# A nanobody on the helical face of a YpoC-like protein

The surface at issue was a helical face of a YpoC-like domain-containing protein from Bacillaceae, where polar side chains lie among a few hydrophobic ones. A nanobody of 124 residues covered it with its three binding loops, CDR1, CDR2 and CDR3. All the structures and outcomes here were computed, and none came from a binding experiment.

The target: MSTEHEAWYDQWKAEKAQLIEYFNTKQYKETKPTMSTYTQLFITKLCELNKHDHSEINIKELDTLEYKPINIAERIQYVQDNLTQYHAFIQLDALYDELIKLYAKASILRGQLD

The starting nanobody: QVQLQESGGGLVQAGGSLRLSCAASGRTDITIAMGWFRQAPGKEREFVAAINLIGGDTYDADSVKGRFAISRDNAKNTVYLQMNSLKPEDTAVYYCAAFRRITGLRNRAGVDYWGQGTQVTVSS

In silico complex, binder last:
């Protein structure tokens, strides 16, 4: 059994350490590229989980997905509007944890219970 | 784990154009960005351009702004550097770079994987 689950989750964990350091040292402007990139990556991977085309992002449409975090449209909008804020980082981190669990759930429900 | 193969280098007259390509293979799923650095004889390797593979944002060094354009084809795991209005000072070995993290994107020390390099020579 592979110990790797999803590359995108490992990528987030690797960037999270540097983001924490930027917040702890009040380097808020430095967080924006990473926060923006990983918010877009989250949406991409959420859409992929649901077998949807992610080429045009409509936040309100996220609420229609079969596998999704609760209140996803509101939560993503909050993160996008507050990319350099600590609370947006906390929210995005929670969303990544929820998404990896949704990937595990979907794998079981669609395939075989291994 | 990521292998990078550059192509498209060569000799060109000042004012001319070249297009460099870099194809990535291996663990491309762990790569968040790709870009180009260059090294002229006796100088440090310096940042040229990079592209965020997720959102498509591009970053250019001031010395090439308006003349070079980076682009990507994610389906082919390939990035391109279109180099226009070439000057003799653009002569260098151009290296493809791949990044696992967005932090440090413009910094040589932040590069996780390097290509072998391709020579670009711009003559007067």
């Amino acid at each position: 059994m592979s110990t790797e689950h999803e590359a995108w989750y490992d990528q987030w964990k690797a960037e999270k350490a540097q983001l924490i350091e930027y917040f702890n040292t009040k380097q808020y402007k430095e967080t924006k590229p990473t926060m923006s990139t990983y918010t877009q990556l989250f949406i991409t991977k959420l859409c992929e989980l649901n077998k949807h085309d992610h080429s045009e992002i409509n936040i309100k449409e996220l609420d229609t997905l079969e596998y999704k975090p609760i209140n996803i449209a509101e939560r993503i909008q909050y993160v996008q509007d507050n990319l350099t804020q600590y609370h947006a980082f906390i929210q995005l981190d929670a969303l990544y944890d929820e998404l990896i669990k949704l990937y595990a759930k979907a794998s079981i429900l669609r395939g075989q219970l291994d | 784990q990521v292998q990078l193969q550059e192509s498209g280098g060569g000799l060109v007259q000042a004012g001319g154009s070249l297009r460099l390509s870099c194809a990535a293979s291996g663990r491309t799923d762990i790569t968040i960005a790709m870009g180009w650095f260059r090294q002229a004889p006796g100088k440090e390797r310096e940042f040229v351009a990079a592209i965020n593979l997720i959102g498509g944002d591009t970053y250019d060094a001031d010395s090439v702004k308006g003349r070079f354009a980076i682009s990507r084809d994610n389906a082919k795991n390939t990035v391109y550097l279109q180099m226009n209005s070439l000057k003799p000072e653009d002569t260098a070995v151009y290296y493809c770079a791949a990044f696992r993290r967005i932090t440090g994107l413009r910094n040589r020390a932040g590069v996780d994987y390097w290509g072998q390099g391709t020579q670009v020579t711009v003559s007067s």

Residues are numbered sequentially along each chain, without an antibody numbering scheme. At the outset, CDR1 lay against the target's Ala7, Gln11 and Thr37, and CDR2 covered Thr37, Gln40 and Leu41. CDR3 reached from Glu15 and Gln18 across to Pro33 and Thr37. Each variant carried one mutation, made on the best design so far and compared with it.

## CDR2 and the target's Thr37

We began with N52D, in CDR2, and predicted affinity was higher. The binder's Asn52 had formed a hydrogen bond with the target's Thr37. Aspartate kept that bond and also nestled against the threonine, perhaps because a carboxylate is a good acceptor for a hydroxyl group. Elsewhere, the binder's Ile102 picked up the target's Thr34, while its Asp29 lost contact with Ala7. Asp52 was carried forward.

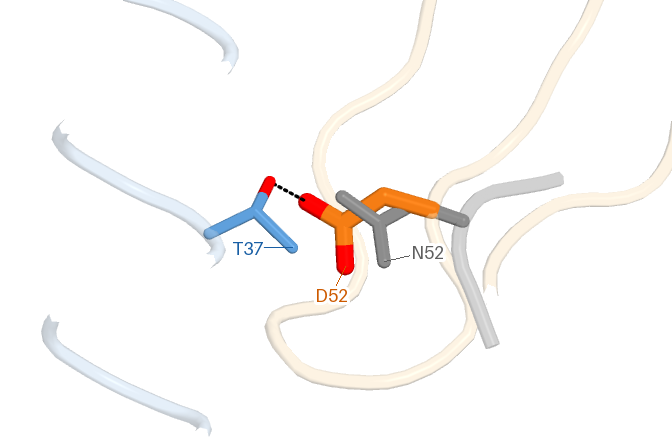
N52D beside the target's Thr37, with the old side chain in gray, the new one in orange and target residues in blue. The close-ups each come from a single predicted structure, whose polar contacts are dashed; the description keeps to bonds found in a majority of the models.

With D52E, the nanobody was predicted to bind far worse. Aspartate had fitted closely against the target's Thr37, but the glutamate variant could not be placed on the target with any confidence. The charge was unchanged, so the likely difficulty was the extra methylene group, which would carry the carboxylate beyond its partner.

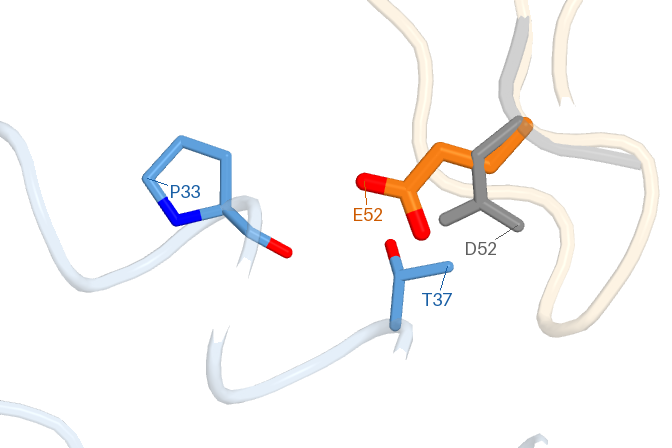
D52E laid onto the earlier design's pose, with the target's Pro33 and Thr37.

D52L also gave a far lower predicted affinity, and again no reliable binding arrangement emerged. Leucine branches at the same point as aspartate, but its side chain cannot form a hydrogen bond with the target's Thr37. Taken together, these variants suggested that position 52 needed to be both short and polar. Aspartate stayed.

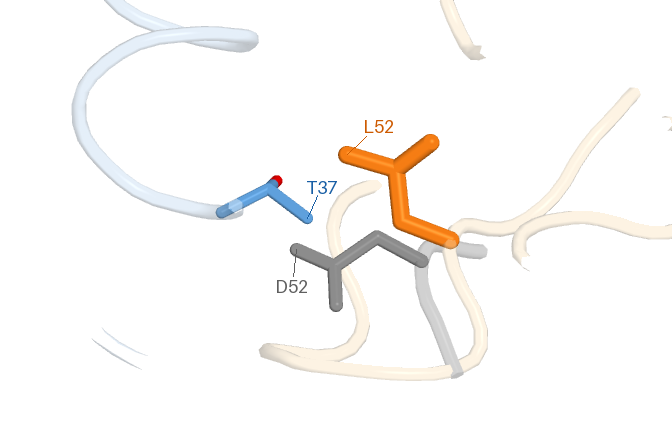
D52L shown with the target's Thr37.

## CDR1 and the target's first helix

Moving to CDR1, I32L was predicted to bind better. In the best design so far, the binder's Ile32 had rested on the target's Thr37 and Tyr38, whereas leucine leaned on Gln11. The two residues are isomers, so the advantage presumably came from shape, since leucine branches farther from the backbone. It came even though the binder's Ile102 let go of the target's Pro33, and its Thr103 of Gln18. Leu32 joined Asp52 in the design.

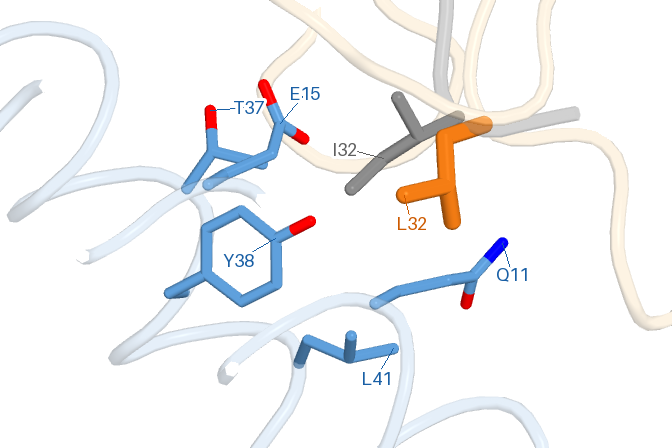
I32L among the target's Gln11, Glu15, Thr37, Tyr38 and Leu41.

For D29F, in the same loop, predicted affinity was far lower. The binder's Asp29 had no lasting contact with the target at this stage, yet phenylalanine left the whole complex without a dependable pose. No lost contact of the aspartate accounted for that. One possibility was that a large hydrophobic ring disturbed the conformation of CDR1.

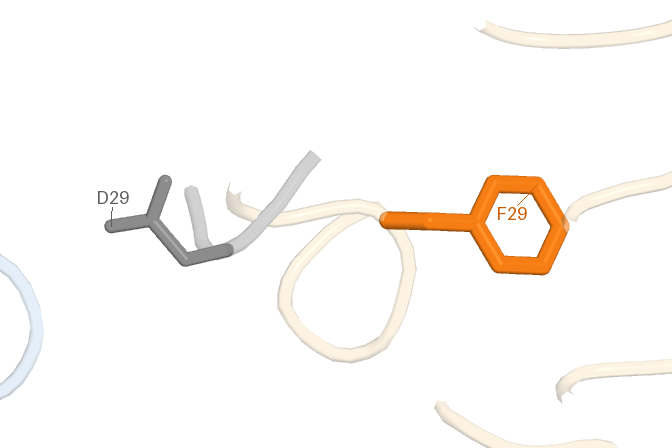
D29F laid onto the earlier design's pose, with no target residue near enough to be drawn.

## CDR2 beside the target's Ser36

G55Y, in CDR2, left predicted affinity about the same. The binder's Gly55 had only grazed the target's Thr37 and Gln40, and tyrosine settled against Ser36. The binder's Leu32 gained the target's Tyr38, its Arg101 formed a hydrogen bond to the backbone of Ala14, and its Ile102 traded Thr34 for Pro33. There was apparently room for a ring here, but the new contacts brought no clear benefit, and glycine was retained.

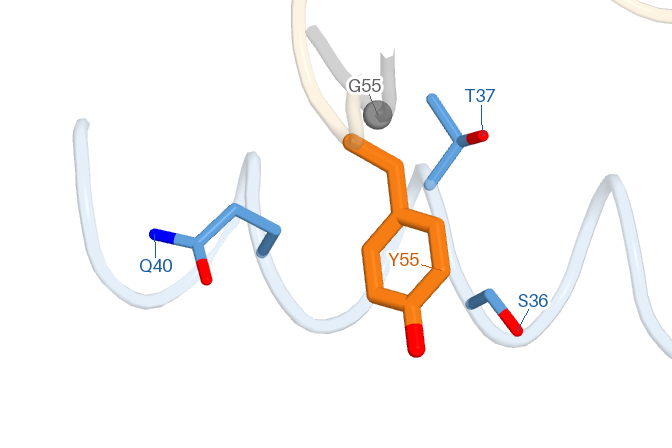
G55Y with the target's Ser36, Thr37 and Gln40.

When the mutation was G55N, predicted affinity rose. Where glycine had hardly reached the target, asparagine formed hydrogen bonds with Ser36 and Thr37. An amide can both donate and accept, which plausibly suited these neighboring hydroxyl-bearing residues. The binder's Leu32 also gained the target's Tyr38, while its Ile102 recovered Pro33 and its Thr103 recovered Gln18. The best design so far now carried Leu32, Asp52 and Asn55.

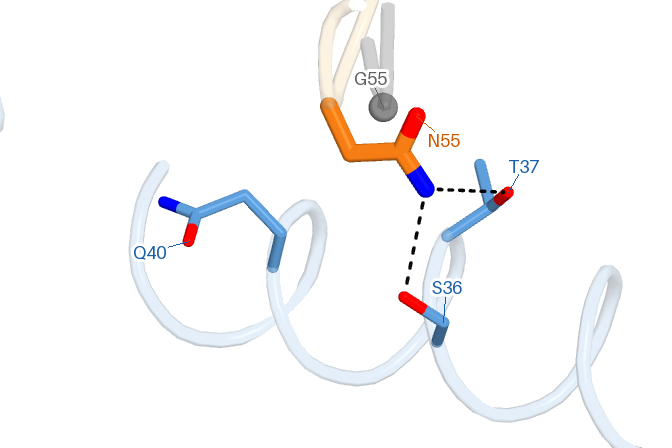
G55N with the target's Ser36, Thr37 and Gln40.

## The loops around the target's Gln11 and Glu15

L32I restored the starting residue in this new background, and the variant was predicted to bind much worse. Leucine had lain against the target's Gln11 and Tyr38; isoleucine went back to Thr37 and Tyr38, and the nanobody shifted on the surface. The binder's Asn55 lost its hydrogen bond to Thr37, and its Arg100 lost a backbone hydrogen bond with Gln11. The shape of this one side chain thus seemed to influence how the other loops sat.

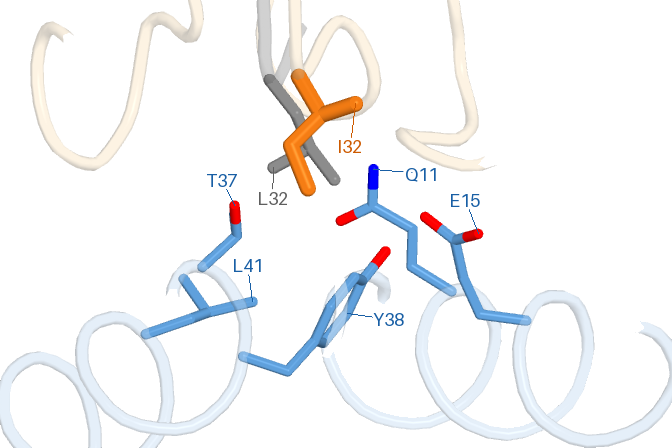
L32I among the target's Gln11, Glu15, Thr37, Tyr38 and Leu41.

In CDR3, T103V lowered predicted affinity sharply. The binder's Thr103 had been hydrogen-bonded to the target's Glu15 through both backbone and side chain, while resting on Gln18. With valine, the position of the nanobody became uncertain. Valine is nearly the same shape but has a methyl in place of the hydroxyl, which pointed to the hydroxyl's bond with Glu15 as the important feature.

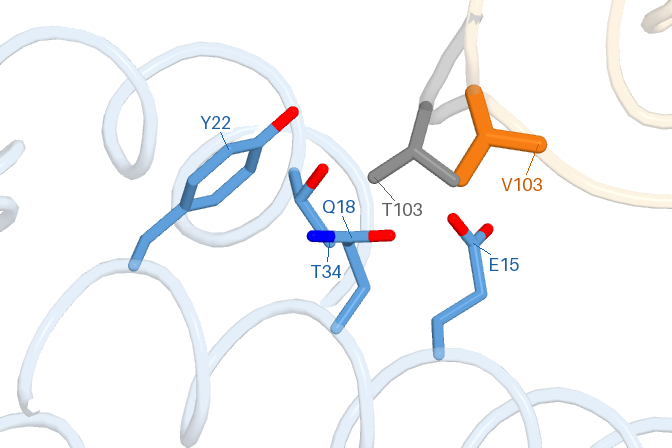
T103V laid onto the earlier design's pose, with the target's Glu15, Gln18, Tyr22 and Thr34.

Back in CDR1, the L32D variant was predicted to bind far worse. Leucine's snug fit against the target's Gln11 and Tyr38 gave way to a complex that could not be modelled convincingly. Aspartate removed hydrophobic surface and introduced a negative charge near the target's Glu15, and either change could have been costly.

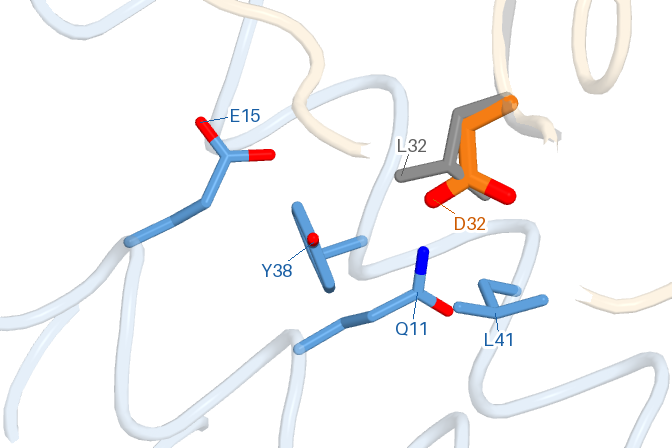
L32D laid onto the earlier design's pose, with the target's Gln11, Glu15, Tyr38 and Leu41.

D29Y led to a large fall in predicted affinity. The binder's Asp29 had only brushed the target's Ala7, while tyrosine reached Glu4, and the binder's Arg101 gained a salt bridge with Glu15. Over in CDR2, however, Asp52 lost its close fit against the target's Thr37, and Asn55 lost its hydrogen bond to Ser36. New contacts on one side of the interface seemed to have come at the expense of more valuable ones on the other.

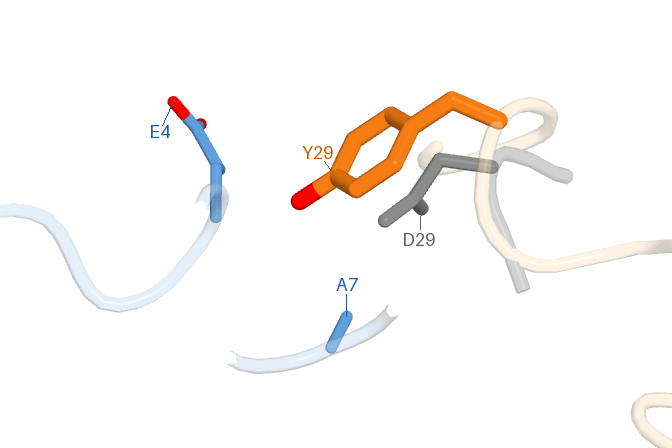
D29Y with the target's Glu4 and Ala7.

## CDR2 and CDR1 across the two helices

With N55D, in CDR2, predicted affinity was much lower. Asparagine's hydrogen bonds to the target's Ser36 and Thr37 disappeared, and aspartate made only glancing contact with them. The same exchange had helped at position 52, so the setting evidently mattered. Here the amide's ability to donate may have been needed, or a further negative charge near the binder's Asp52 may have been unfavorable.

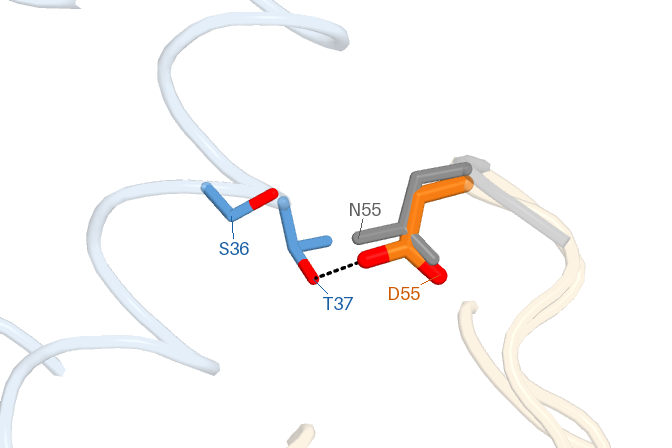
N55D with the target's Ser36 and Thr37.

The CDR1 mutation L32T was predicted to bind far worse. Threonine scarcely reached the target's Gln11 and Tyr38, where leucine had sat firmly, and the binder's Arg100 again lost its backbone hydrogen bond with Gln11. Like isoleucine, threonine branches right next to the backbone, and like aspartate it is smaller and more polar than leucine. All these variants were consistent with a site that needed leucine's hydrophobic reach.

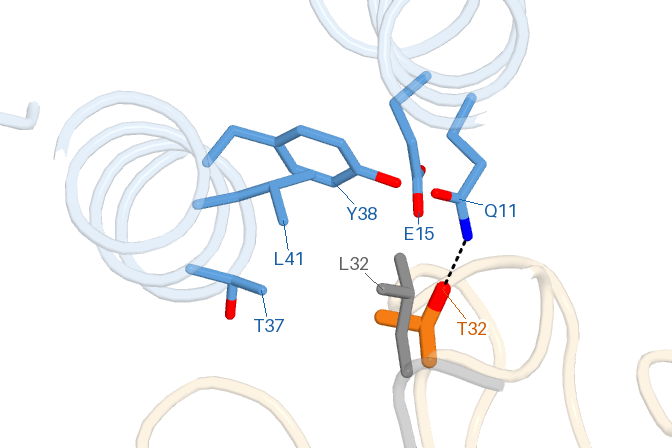
L32T among the target's Gln11, Glu15, Thr37, Tyr38 and Leu41.

Predicted affinity also dropped steeply with D29H. Aspartate had been in faint contact with the target's Ala7; histidine found no stable partner, and the nanobody moved. The binder's Asp52 loosened against the target's Thr37, its Asn55 lost the bond to Ser36, and its Thr103 left Gln18. Every ring tried at position 29 had now done badly. Aspartate's small size or its charge may have supported the loop, although its own contacts did not explain the preference.

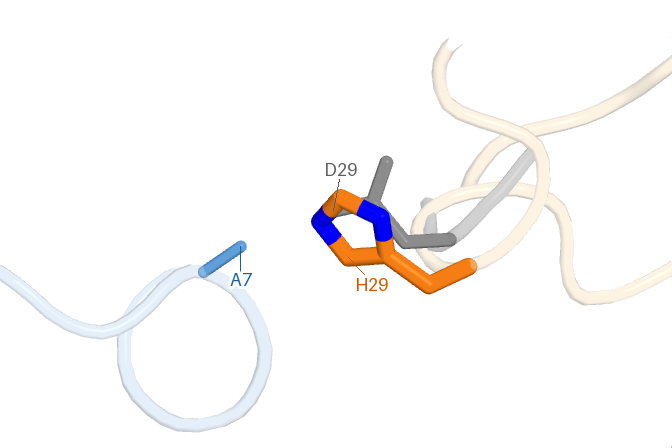
D29H with the target's Ala7.

## CDR3 and CDR2 on either side of the target's Thr37

The I102K variant, in CDR3, was predicted to bind worse. Lysine kept isoleucine's backbone hydrogen bond to the target's Glu15 and its contacts with Pro33, Thr34 and Thr37, and it even added a hydrogen bond to Thr37. Meanwhile the binder's Asp52 lost its close fit there, and its Thr103 slipped off the target's Gln18. A flexible, charged chain probably suited this patch less well than a compact hydrophobic one, despite the added bond.

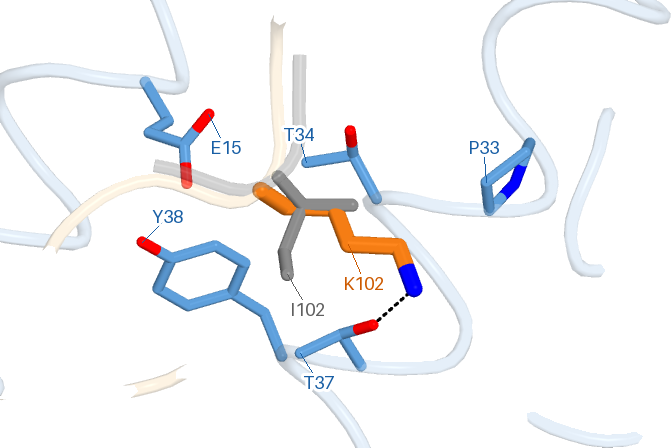
I102K with the target's Glu15, Pro33, Thr34, Thr37 and Tyr38.

I54D, in CDR2, gave a far lower predicted affinity. The binder's Ile54 had covered the target's Thr37, Gln40 and Leu41, and with aspartate no trustworthy pose was found. A carboxylate would have to give up water to occupy that partly hydrophobic patch, with no positive charge among those residues to compensate. Isoleucine was kept.

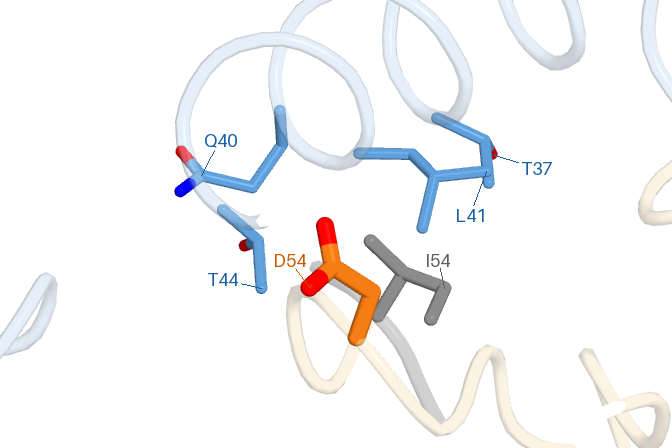
I54D laid onto the earlier design's pose, with the target's Thr37, Gln40, Leu41 and Thr44.

## The interface as a whole

The best design overall combined I32L, N52D and G55N. It was predicted to bind far better than the starting nanobody, and its interface was modelled with confidence.

Its sequence: QVQLQESGGGLVQAGGSLRLSCAASGRTDITLAMGWFRQAPGKEREFVAAIDLINGDTYDADSVKGRFAISRDNAKNTVYLQMNSLKPEDTAVYYCAAFRRITGLRNRAGVDYWGQGTQVTVSS

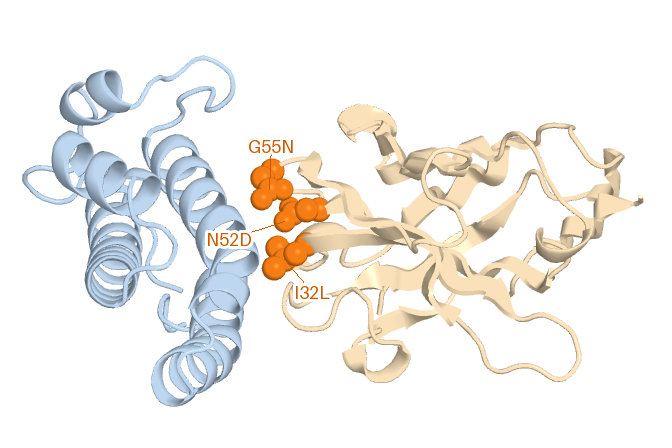
The whole final complex, with the target in pale blue, the binder in pale orange and the side chains that differ from the start as orange spheres.

So what did this target want from a binder? Around the target's Ser36 and Thr37, the predictions favored short, precisely matched polar side chains: aspartate at binder position 52 and a neutral asparagine at 55. Beside them they favored hydrophobic residues, with Leu32 against the target's Gln11 and Tyr38, Ile54 over Thr37, Gln40 and Leu41, and Ile102 across Pro33, Thr34 and Thr37.

On the target's first helix, the modelled interface relied on backbone hydrogen bonds, from the binder's Ile30 and Arg100 to Gln11 and from its Ile102 and Thr103 to Glu15. The binder's Arg101 also lay against Glu15, and the predictions favored keeping a hydroxyl at position 103 to bond with that glutamate.

They argued against a longer or nonpolar side chain at 52, a negative charge at 32, 54 or 55, branching next to the backbone at 32, and lysine at 102. They also disfavored rings at 29, even though that position hardly met the target. Overall, the predictions favored side chains that fitted their own patch while leaving the other loops well seated, and an added contact alone was no assurance of higher predicted affinity.